Side-chain chemistry at a minibinder interface with a bacterial deaminase-reductase domain

The site on this target, a bacterial bifunctional deaminase-reductase C-terminal domain-containing protein, mixes aromatic and aliphatic surfaces with loops rich in aspartate. A binder must cover the nonpolar patches while compensating the polar groups it takes out of water. All structures and binding outcomes here are computed, not measured.

Target sequence: MQRKVKLFIAPSLDCYIARSDGSVDWLFTDGDYGYAKFYDSIDTVIMGRETYETVLKLEEHPYKDKKCYVFTRNPGEKYRNVEFVSDVVGVTESLVRSTEGKDIWLEGGGEINSILLDAGLIHEIIVSVHPIILGSGIPMFNNGIKQADMKLVDLVRYDNGLVQMHYQLLDALLI

Starting minibinder, 71 residues: MEELKKEIIKELKKMSNEDLQKLMKELFKSGFKSGGAQAAAYLFMRARAMGDKEKMIKILANIIIEIIKKQ

Predicted complex (target, then binder):
Amino acid sequence: MQRKVKLFIAPSLDCYIARSDGSVDWLFTDGDYGYAKFYDSIDTVIMGRETYETVLKLEEHPYKDKKCYVFTRNPGEKYRNVEFVSDVVGVTESLVRSTEGKDIWLEGGGEINSILLDAGLIHEIIVSVHPIILGSGIPMFNNGIKQADMKLVDLVRYDNGLVQMHYQLLDALLI
Amino acid sequence: MEELKKEIIKELKKMSNEDLQKLMKELFKSGFKSGGAQAAAYLFMRARAMGDKEKMIKILANIIIEIIKKQ
């Protein structure tokens, strides 16, 4: 049984995940939107260094029930449940080849999303599109990424205008 | 800063879950800015979904401290 890499993420309609200054005042935080069930379905989180530093400021032991990989060009020693890695593609391939464990949450941000998309290592995207056009900001994917075709598997419409779509990437690497 | 955090937590304990949610929205609007700010929203949303008011309060207190540090 192959483990899957899942991007679970909340963009604007025009595919930004934060304003240029990093603010996310536009996110709906008044409901679960499937997050708890998703979180229970994964045992591993992959994130960028800035994302890790943010969550570490807010919670003493972030994701303590999960294994975490933090992408950084200057990897250090393990710290608690966190391993720092410079070869995020190689680590992700190893996780996908494992026959034991649950799925893998790609938390972001845009740089690591783009690297793993181009490597064919994103299997599913669960995207909670907010009913807003930001016009600029921090993109969900960087410019210059490869085209990737997808199949819609599920869709949930919320009364506040949030639409959560679940896509499978058709050409994702199967090992 | 630890004493300030304890005082902030004391005040947040007086608030309802609804008021804590409103405060989270205002903090994102007013000053919490980070390349990882979406991750901060997920931490709060998870705590809320689990009914873990203590964790909601701790996350909000830490956000407030981070905003204060940047002033």

In the starting design, which is the first lead, binder helix 2 lies along the target's acidic loop around Thr29. Helix 3 reaches target Phe8, Tyr35 and Trp105, and helix 4 rests against target Leu58. Each design mutates the binder that is the current lead.

1. Gly35His/Ala40Trp is predicted to bind worse. His35 meets target Asp21, and its backbone hydrogen bond moves from target Glu50 to Thr54. Trp40 covers target Thr54 and Leu58, both of which binder Phe32 loses, so the added bulk may merely displace existing packing.

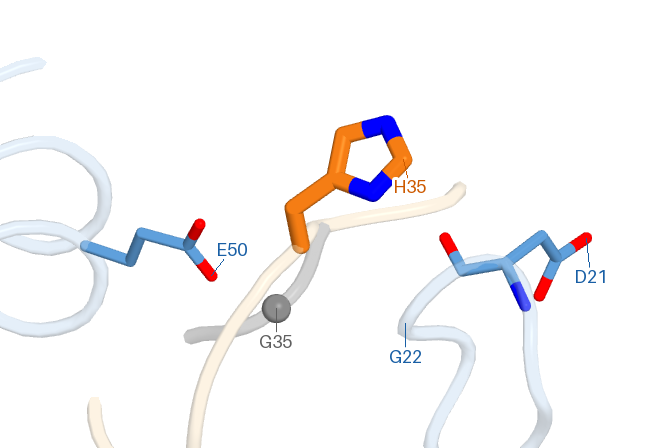
Gly35His is shown with the old side chain in gray, the new in orange, and target Asp21, Gly22 and Glu50 in blue. Only one of the repeated predictions is pictured each time, with dashes for its possible hydrogen bonds; the text counts only contacts that most of the models share.

2. With Met45Thr/Arg46Ile/Asn62Val, predicted affinity is far lower. Thr45 exchanges target Thr29 for Asp32, Ile46 keeps target Tyr35 but loses Tyr39, and Val62 cannot make asparagine's hydrogen bond to the target's Leu58 backbone. Any of these could contribute.

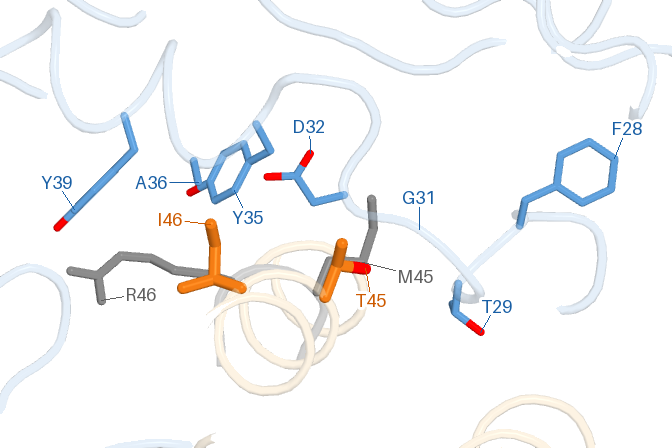
Met45Thr/Arg46Ile near target Thr29, Asp32, Tyr35 and Tyr39.

3. Phe32Ile/Arg46Gln/Ile59Val weakens the modelled interaction. Ile32 preserves the contacts with target Thr54 and Leu58, and binder position 59 stays peripheral. Gln46 falls short of target Tyr39, suggesting, without isolating it, a role for arginine's length.

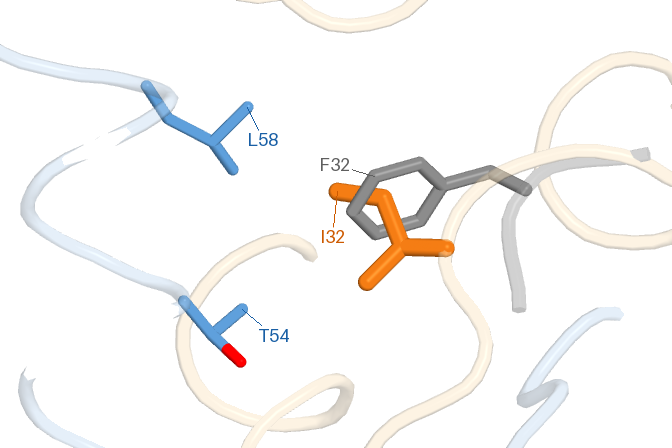
Phe32Ile beside target Thr54 and Leu58.

4. Lys25Arg/Arg46Glu is computed to be unfavorable. Binder position 25 still only grazes the target, and Glu46 retains target Tyr35 and Tyr39. Since packing survives, the likelier cost is a carboxylate replacing a positive charge at an acidic site.

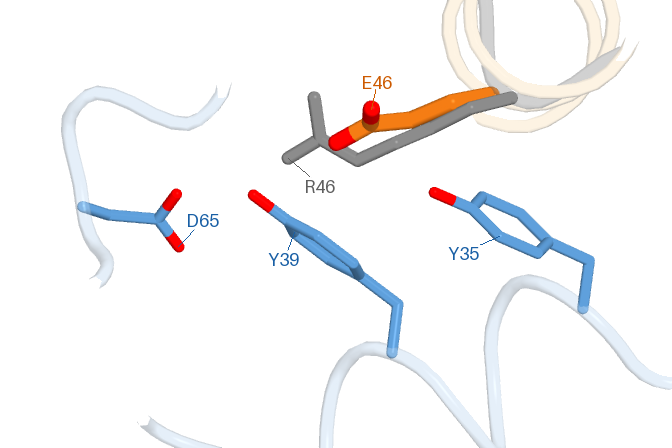
Arg46Glu with target Tyr35, Tyr39 and Asp65.

5. Phe44Ser is inferior by the score. Neither side chain touches the target consistently, and the small contact shifts elsewhere offer no clear explanation. Serine may support binder helix 3 less well than phenylalanine.

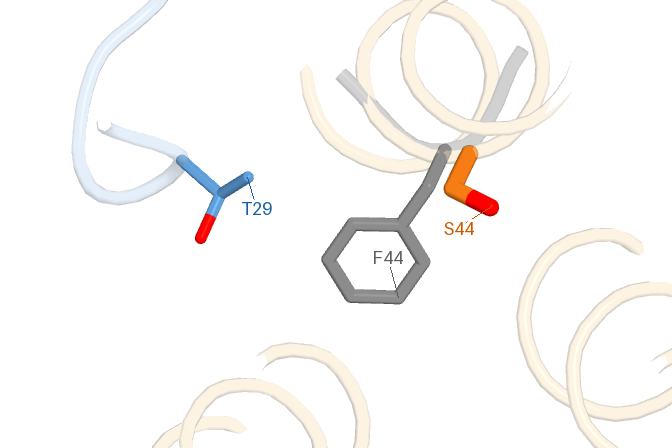
Phe44Ser near target Thr29.

6. Ile63Gly leaves predicted affinity about the same and is not kept. Glycine gives up most of the contact with target Leu58, but binder Ile59 now leans on that leucine, perhaps compensating.

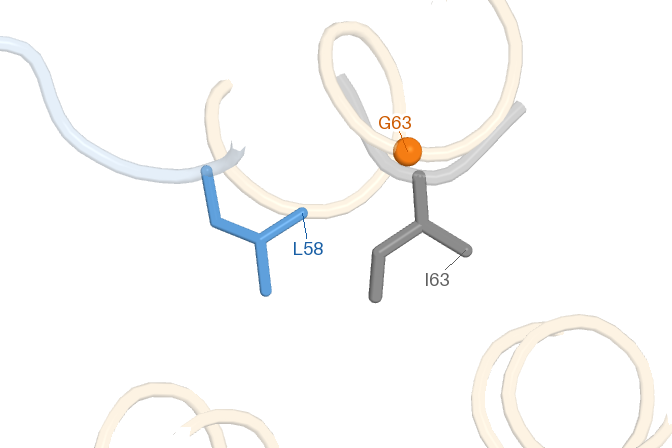
Ile63Gly opposite target Leu58.

7. Lys25Gln/Met45Ile is predicted to bind better and becomes the current lead. Gln25 only brushes the target, while Ile45 shifts from target Thr29 to Asp32. Binder Phe28 picks up target Thr29, and binder Glu66 forms a salt bridge with target Lys57, although some packing is lost elsewhere. Neither mutation can be credited alone.

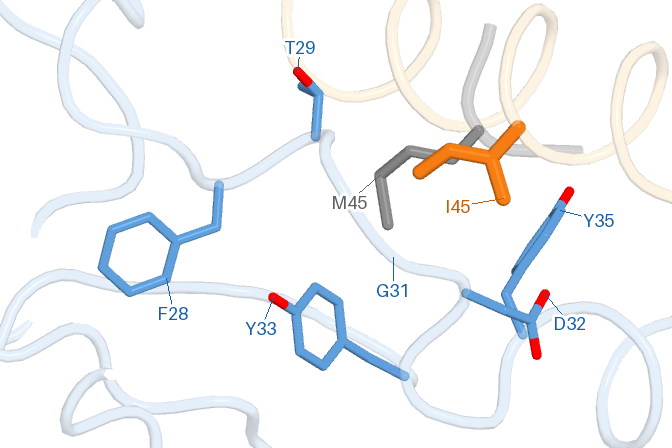
Met45Ile among target Thr29, Asp32 and Tyr35.

8. Ile45Val/Glu66Asp is computed to be neutral, so the lead stands. Val45 touches target Thr29 and Asp32, and Asp66 maintains the salt bridge to target Lys57. Both positions appear to tolerate shortening when their chemistry is conserved.

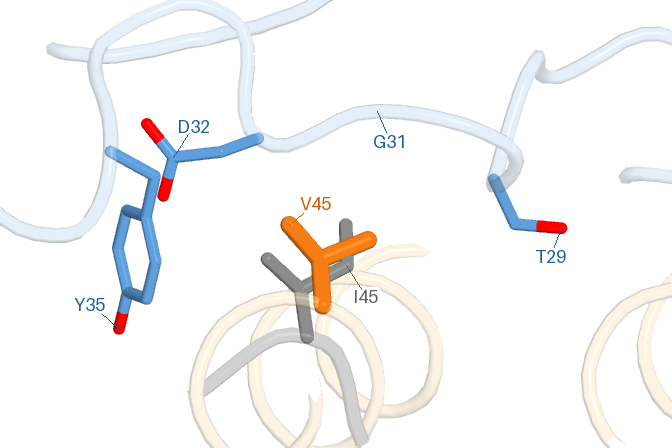
Ile45Val with target Thr29, Gly31, Asp32 and Tyr35.

9. Gln38Ala/Arg46Lys/Glu66Lys is predicted to bind far worse, and the binder can no longer be placed reliably. Only the old contacts can therefore be interpreted. Alanine cannot reproduce Gln38's hydrogen bonds to the target backbone at Ala10 and Ile17, and Lys66 would bring a like charge toward target Lys57. Lys46 stays positive but may not replace arginine against target Tyr35, Tyr39 and Asp65.

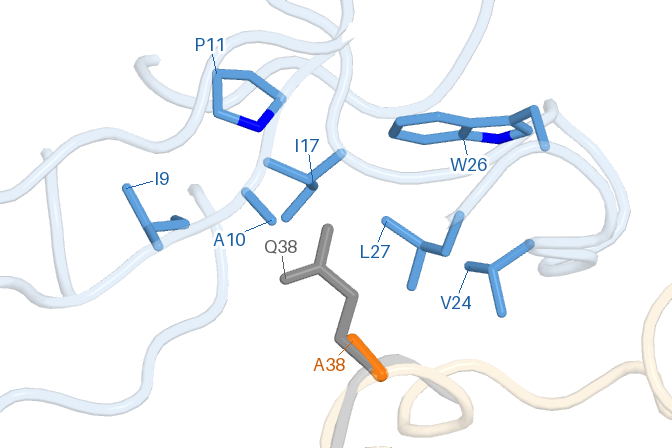
Gln38Ala amid target Ala10, Ile17 and Leu27.

10. Lys33Ile lowers predicted affinity. The salt bridge to target Asp21 gives way to packing against target Thr54, and binder Ser34 loses its hydrogen bonds to target Gly22 and Thr54. One possible cost is that isoleucine covers the threonine without offering its hydroxyl a side-chain partner.

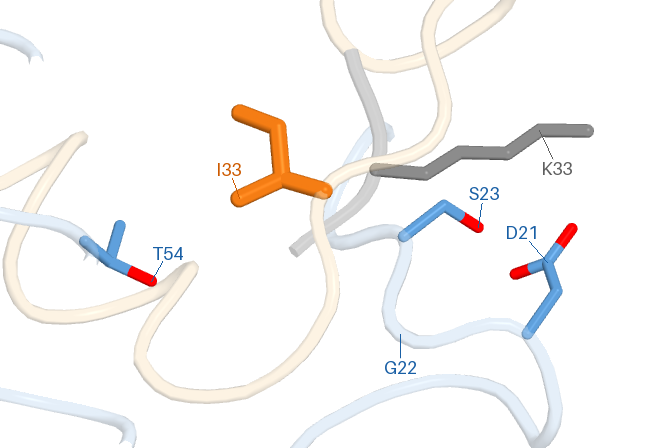
Lys33Ile near target Asp21, Ser23 and Thr54.

11. With Gln21Arg/Lys33Ser/Ala37Gly, the modelled interaction gets stronger, and all three mutations are carried forward. The bridge to target Asp21 and binder Ser34's hydrogen bonds again disappear, so they seem dispensable, but Ser33 now hydrogen-bonds to target Thr54. Arg21 bonds to target Thr29 and lies against it and Asp30, while Gly37 withdraws from target Val24. Binder Gln25 gains hydrogen bonds to target Thr29 and the backbone of Asp25 and Leu27, a network that plausibly contributes to the gain.

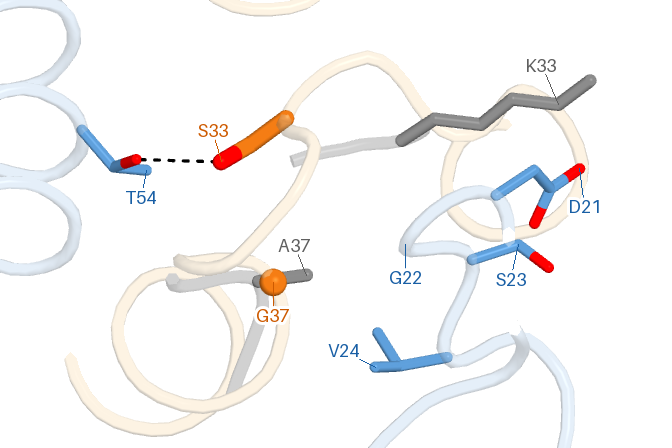
Lys33Ser/Ala37Gly with target Asp21, Gly22, Val24 and Thr54.

12. Phe28Met/Ile45Tyr is predicted to bind worse. Met28 still engages the target loop, but Tyr45 loses target Asp32, and binder Gln25 no longer bonds to the loop's backbone. The pair may disturb how helix 2 sits there.

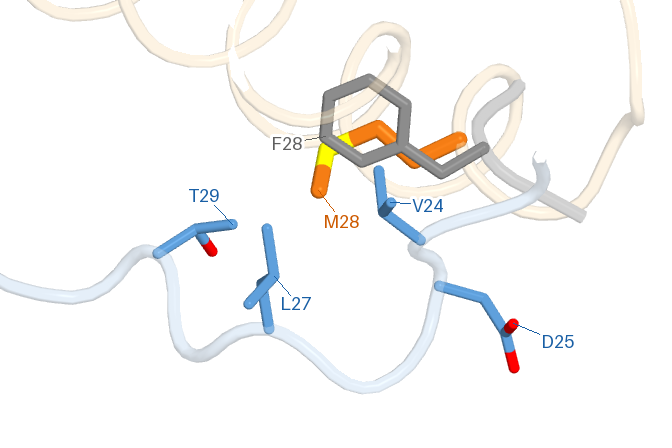
Phe28Met against target Val24, Asp25, Leu27 and Thr29.

13. Leu60Ala is superior by the score and gives the new lead. Neither residue has a persistent target contact, and no contacts change elsewhere, so the interface does not explain the result. An effect within the binder's own fold is possible.

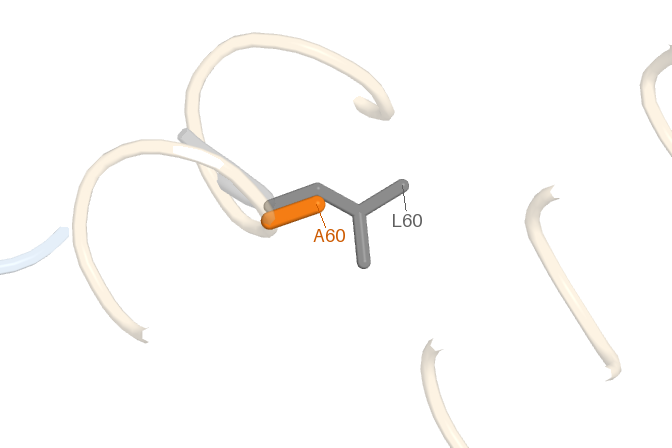
Leu60Ala, with no target residue near enough to draw.

14. Predicted affinity is lower for Phe28Leu/Ile45Lys/Lys55Asn. Leu28 keeps target Val24 but loses both packing and a backbone hydrogen bond with target Asp25. Asn55 reduces the salt bridge with target Glu59 to a hydrogen bond. New contacts from Lys45 to the target's Asp32 and Phe28 backbone apparently fail to compensate.

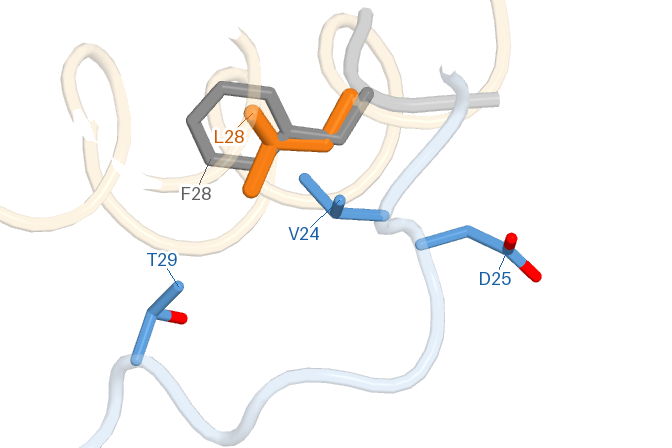
Phe28Leu beside target Val24, Asp25 and Thr29.

15. Gln25Asn/Ala40Val/Arg46Glu is computed to be unfavorable. Asn25 preserves glutamine's hydrogen bonds, and Val40 gains target Leu58 as binder Leu43 loses target Leu58 and Tyr63. Glu46 loses target Tyr39. Charge reversal is again a suspect, alongside the displaced leucine packing.

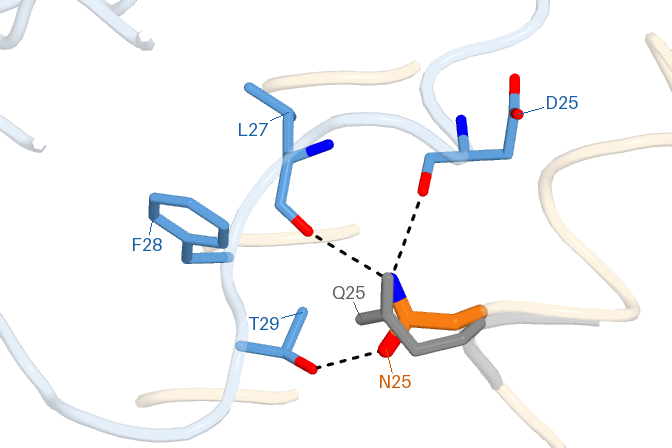
Gln25Asn with target Asp25, Leu27 and Thr29.

16. Phe28Lys/Arg48His makes the modelled interaction far weaker. His48 keeps target Asp30, but Lys28 abandons target Val24 and the backbone pairing with Val24 and Asp25, bonding instead to target Leu27 and Thr29. Binder Arg21 also loses its hold on the loop. The lysine probably disrupts this edge of the interface, though it is not tested alone.

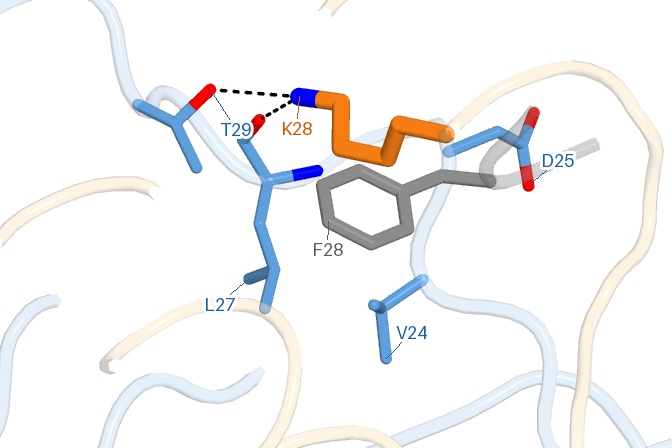
Phe28Lys near target Val24, Asp25, Leu27 and Thr29.

17. Arg21Gln/Phe28Met is predicted to bind far worse. Gln21 hydrogen-bonds to target Thr29 but lacks arginine's packing, Met28 loses target Asp25, and binder Gln25 loses its bonds to the target backbone. That last loss occurs in both Met28 designs, suggesting that phenylalanine helps position its polar neighbor.

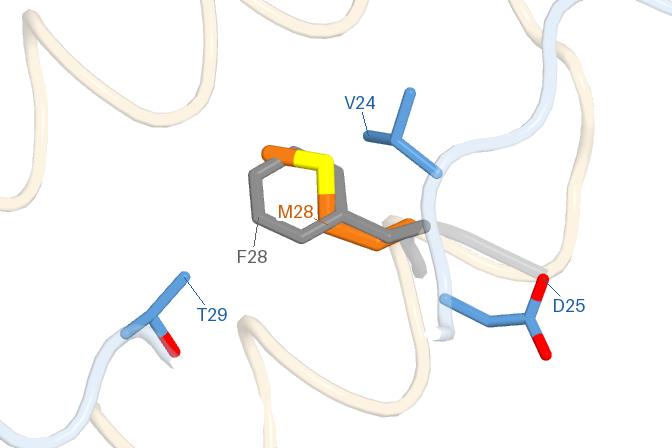
Phe28Met alongside target Val24, Asp25 and Thr29.

The best design overall is design 13, which carries Gln21Arg/Lys25Gln/Lys33Ser/Ala37Gly/Met45Ile/Leu60Ala. It is predicted to bind far better than the start, and its interface is modelled with confidence.

Final sequence: MEELKKEIIKELKKMSNEDLRKLMQELFKSGFSSGGGQAAAYLFIRARAMGDKEKMIKIAANIIIEIIKKQ

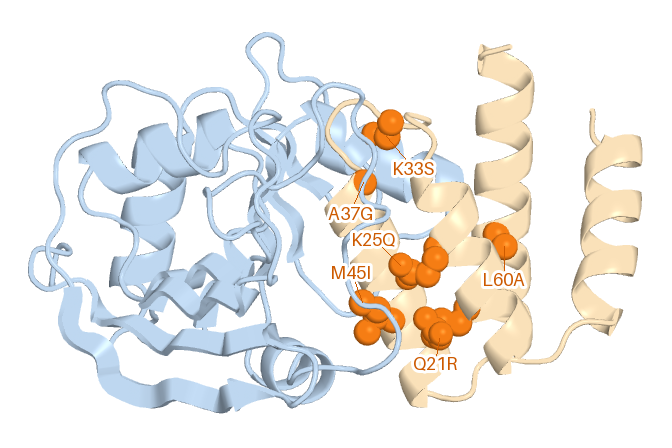
The final complex, with the target pale blue, the binder pale orange and side chains that differ from the start as orange spheres.

The predictions favor a binder that meets the target's acidic loop with both hydrogen bonds and packing: arginine at binder position 21, an amide at 25 and phenylalanine at 28. At binder position 33, a small hydroxyl appears to suit target Thr54. In binder helix 3, Gln38 bonds to the target backbone and Arg46 lays a long, positive side chain against target tyrosines. Binder Tyr42 and Leu43 supply aromatic and aliphatic packing, though neither is varied. Binder helix 4 pairs Lys55 with target Glu59, Asn62 with the target's Leu58 backbone, and an acid at 66 with target Lys57.

Elsewhere in the binder, the predictions favor isoleucine or valine at 45, phenylalanine over serine at 44, and alanine over leucine at 60. They disfavor replacing Phe28 or Arg46, placing isoleucine at 33, and adding bulk at 35 and 40. Most of these preferences come from combined mutations, so their assignment to single positions remains an inference.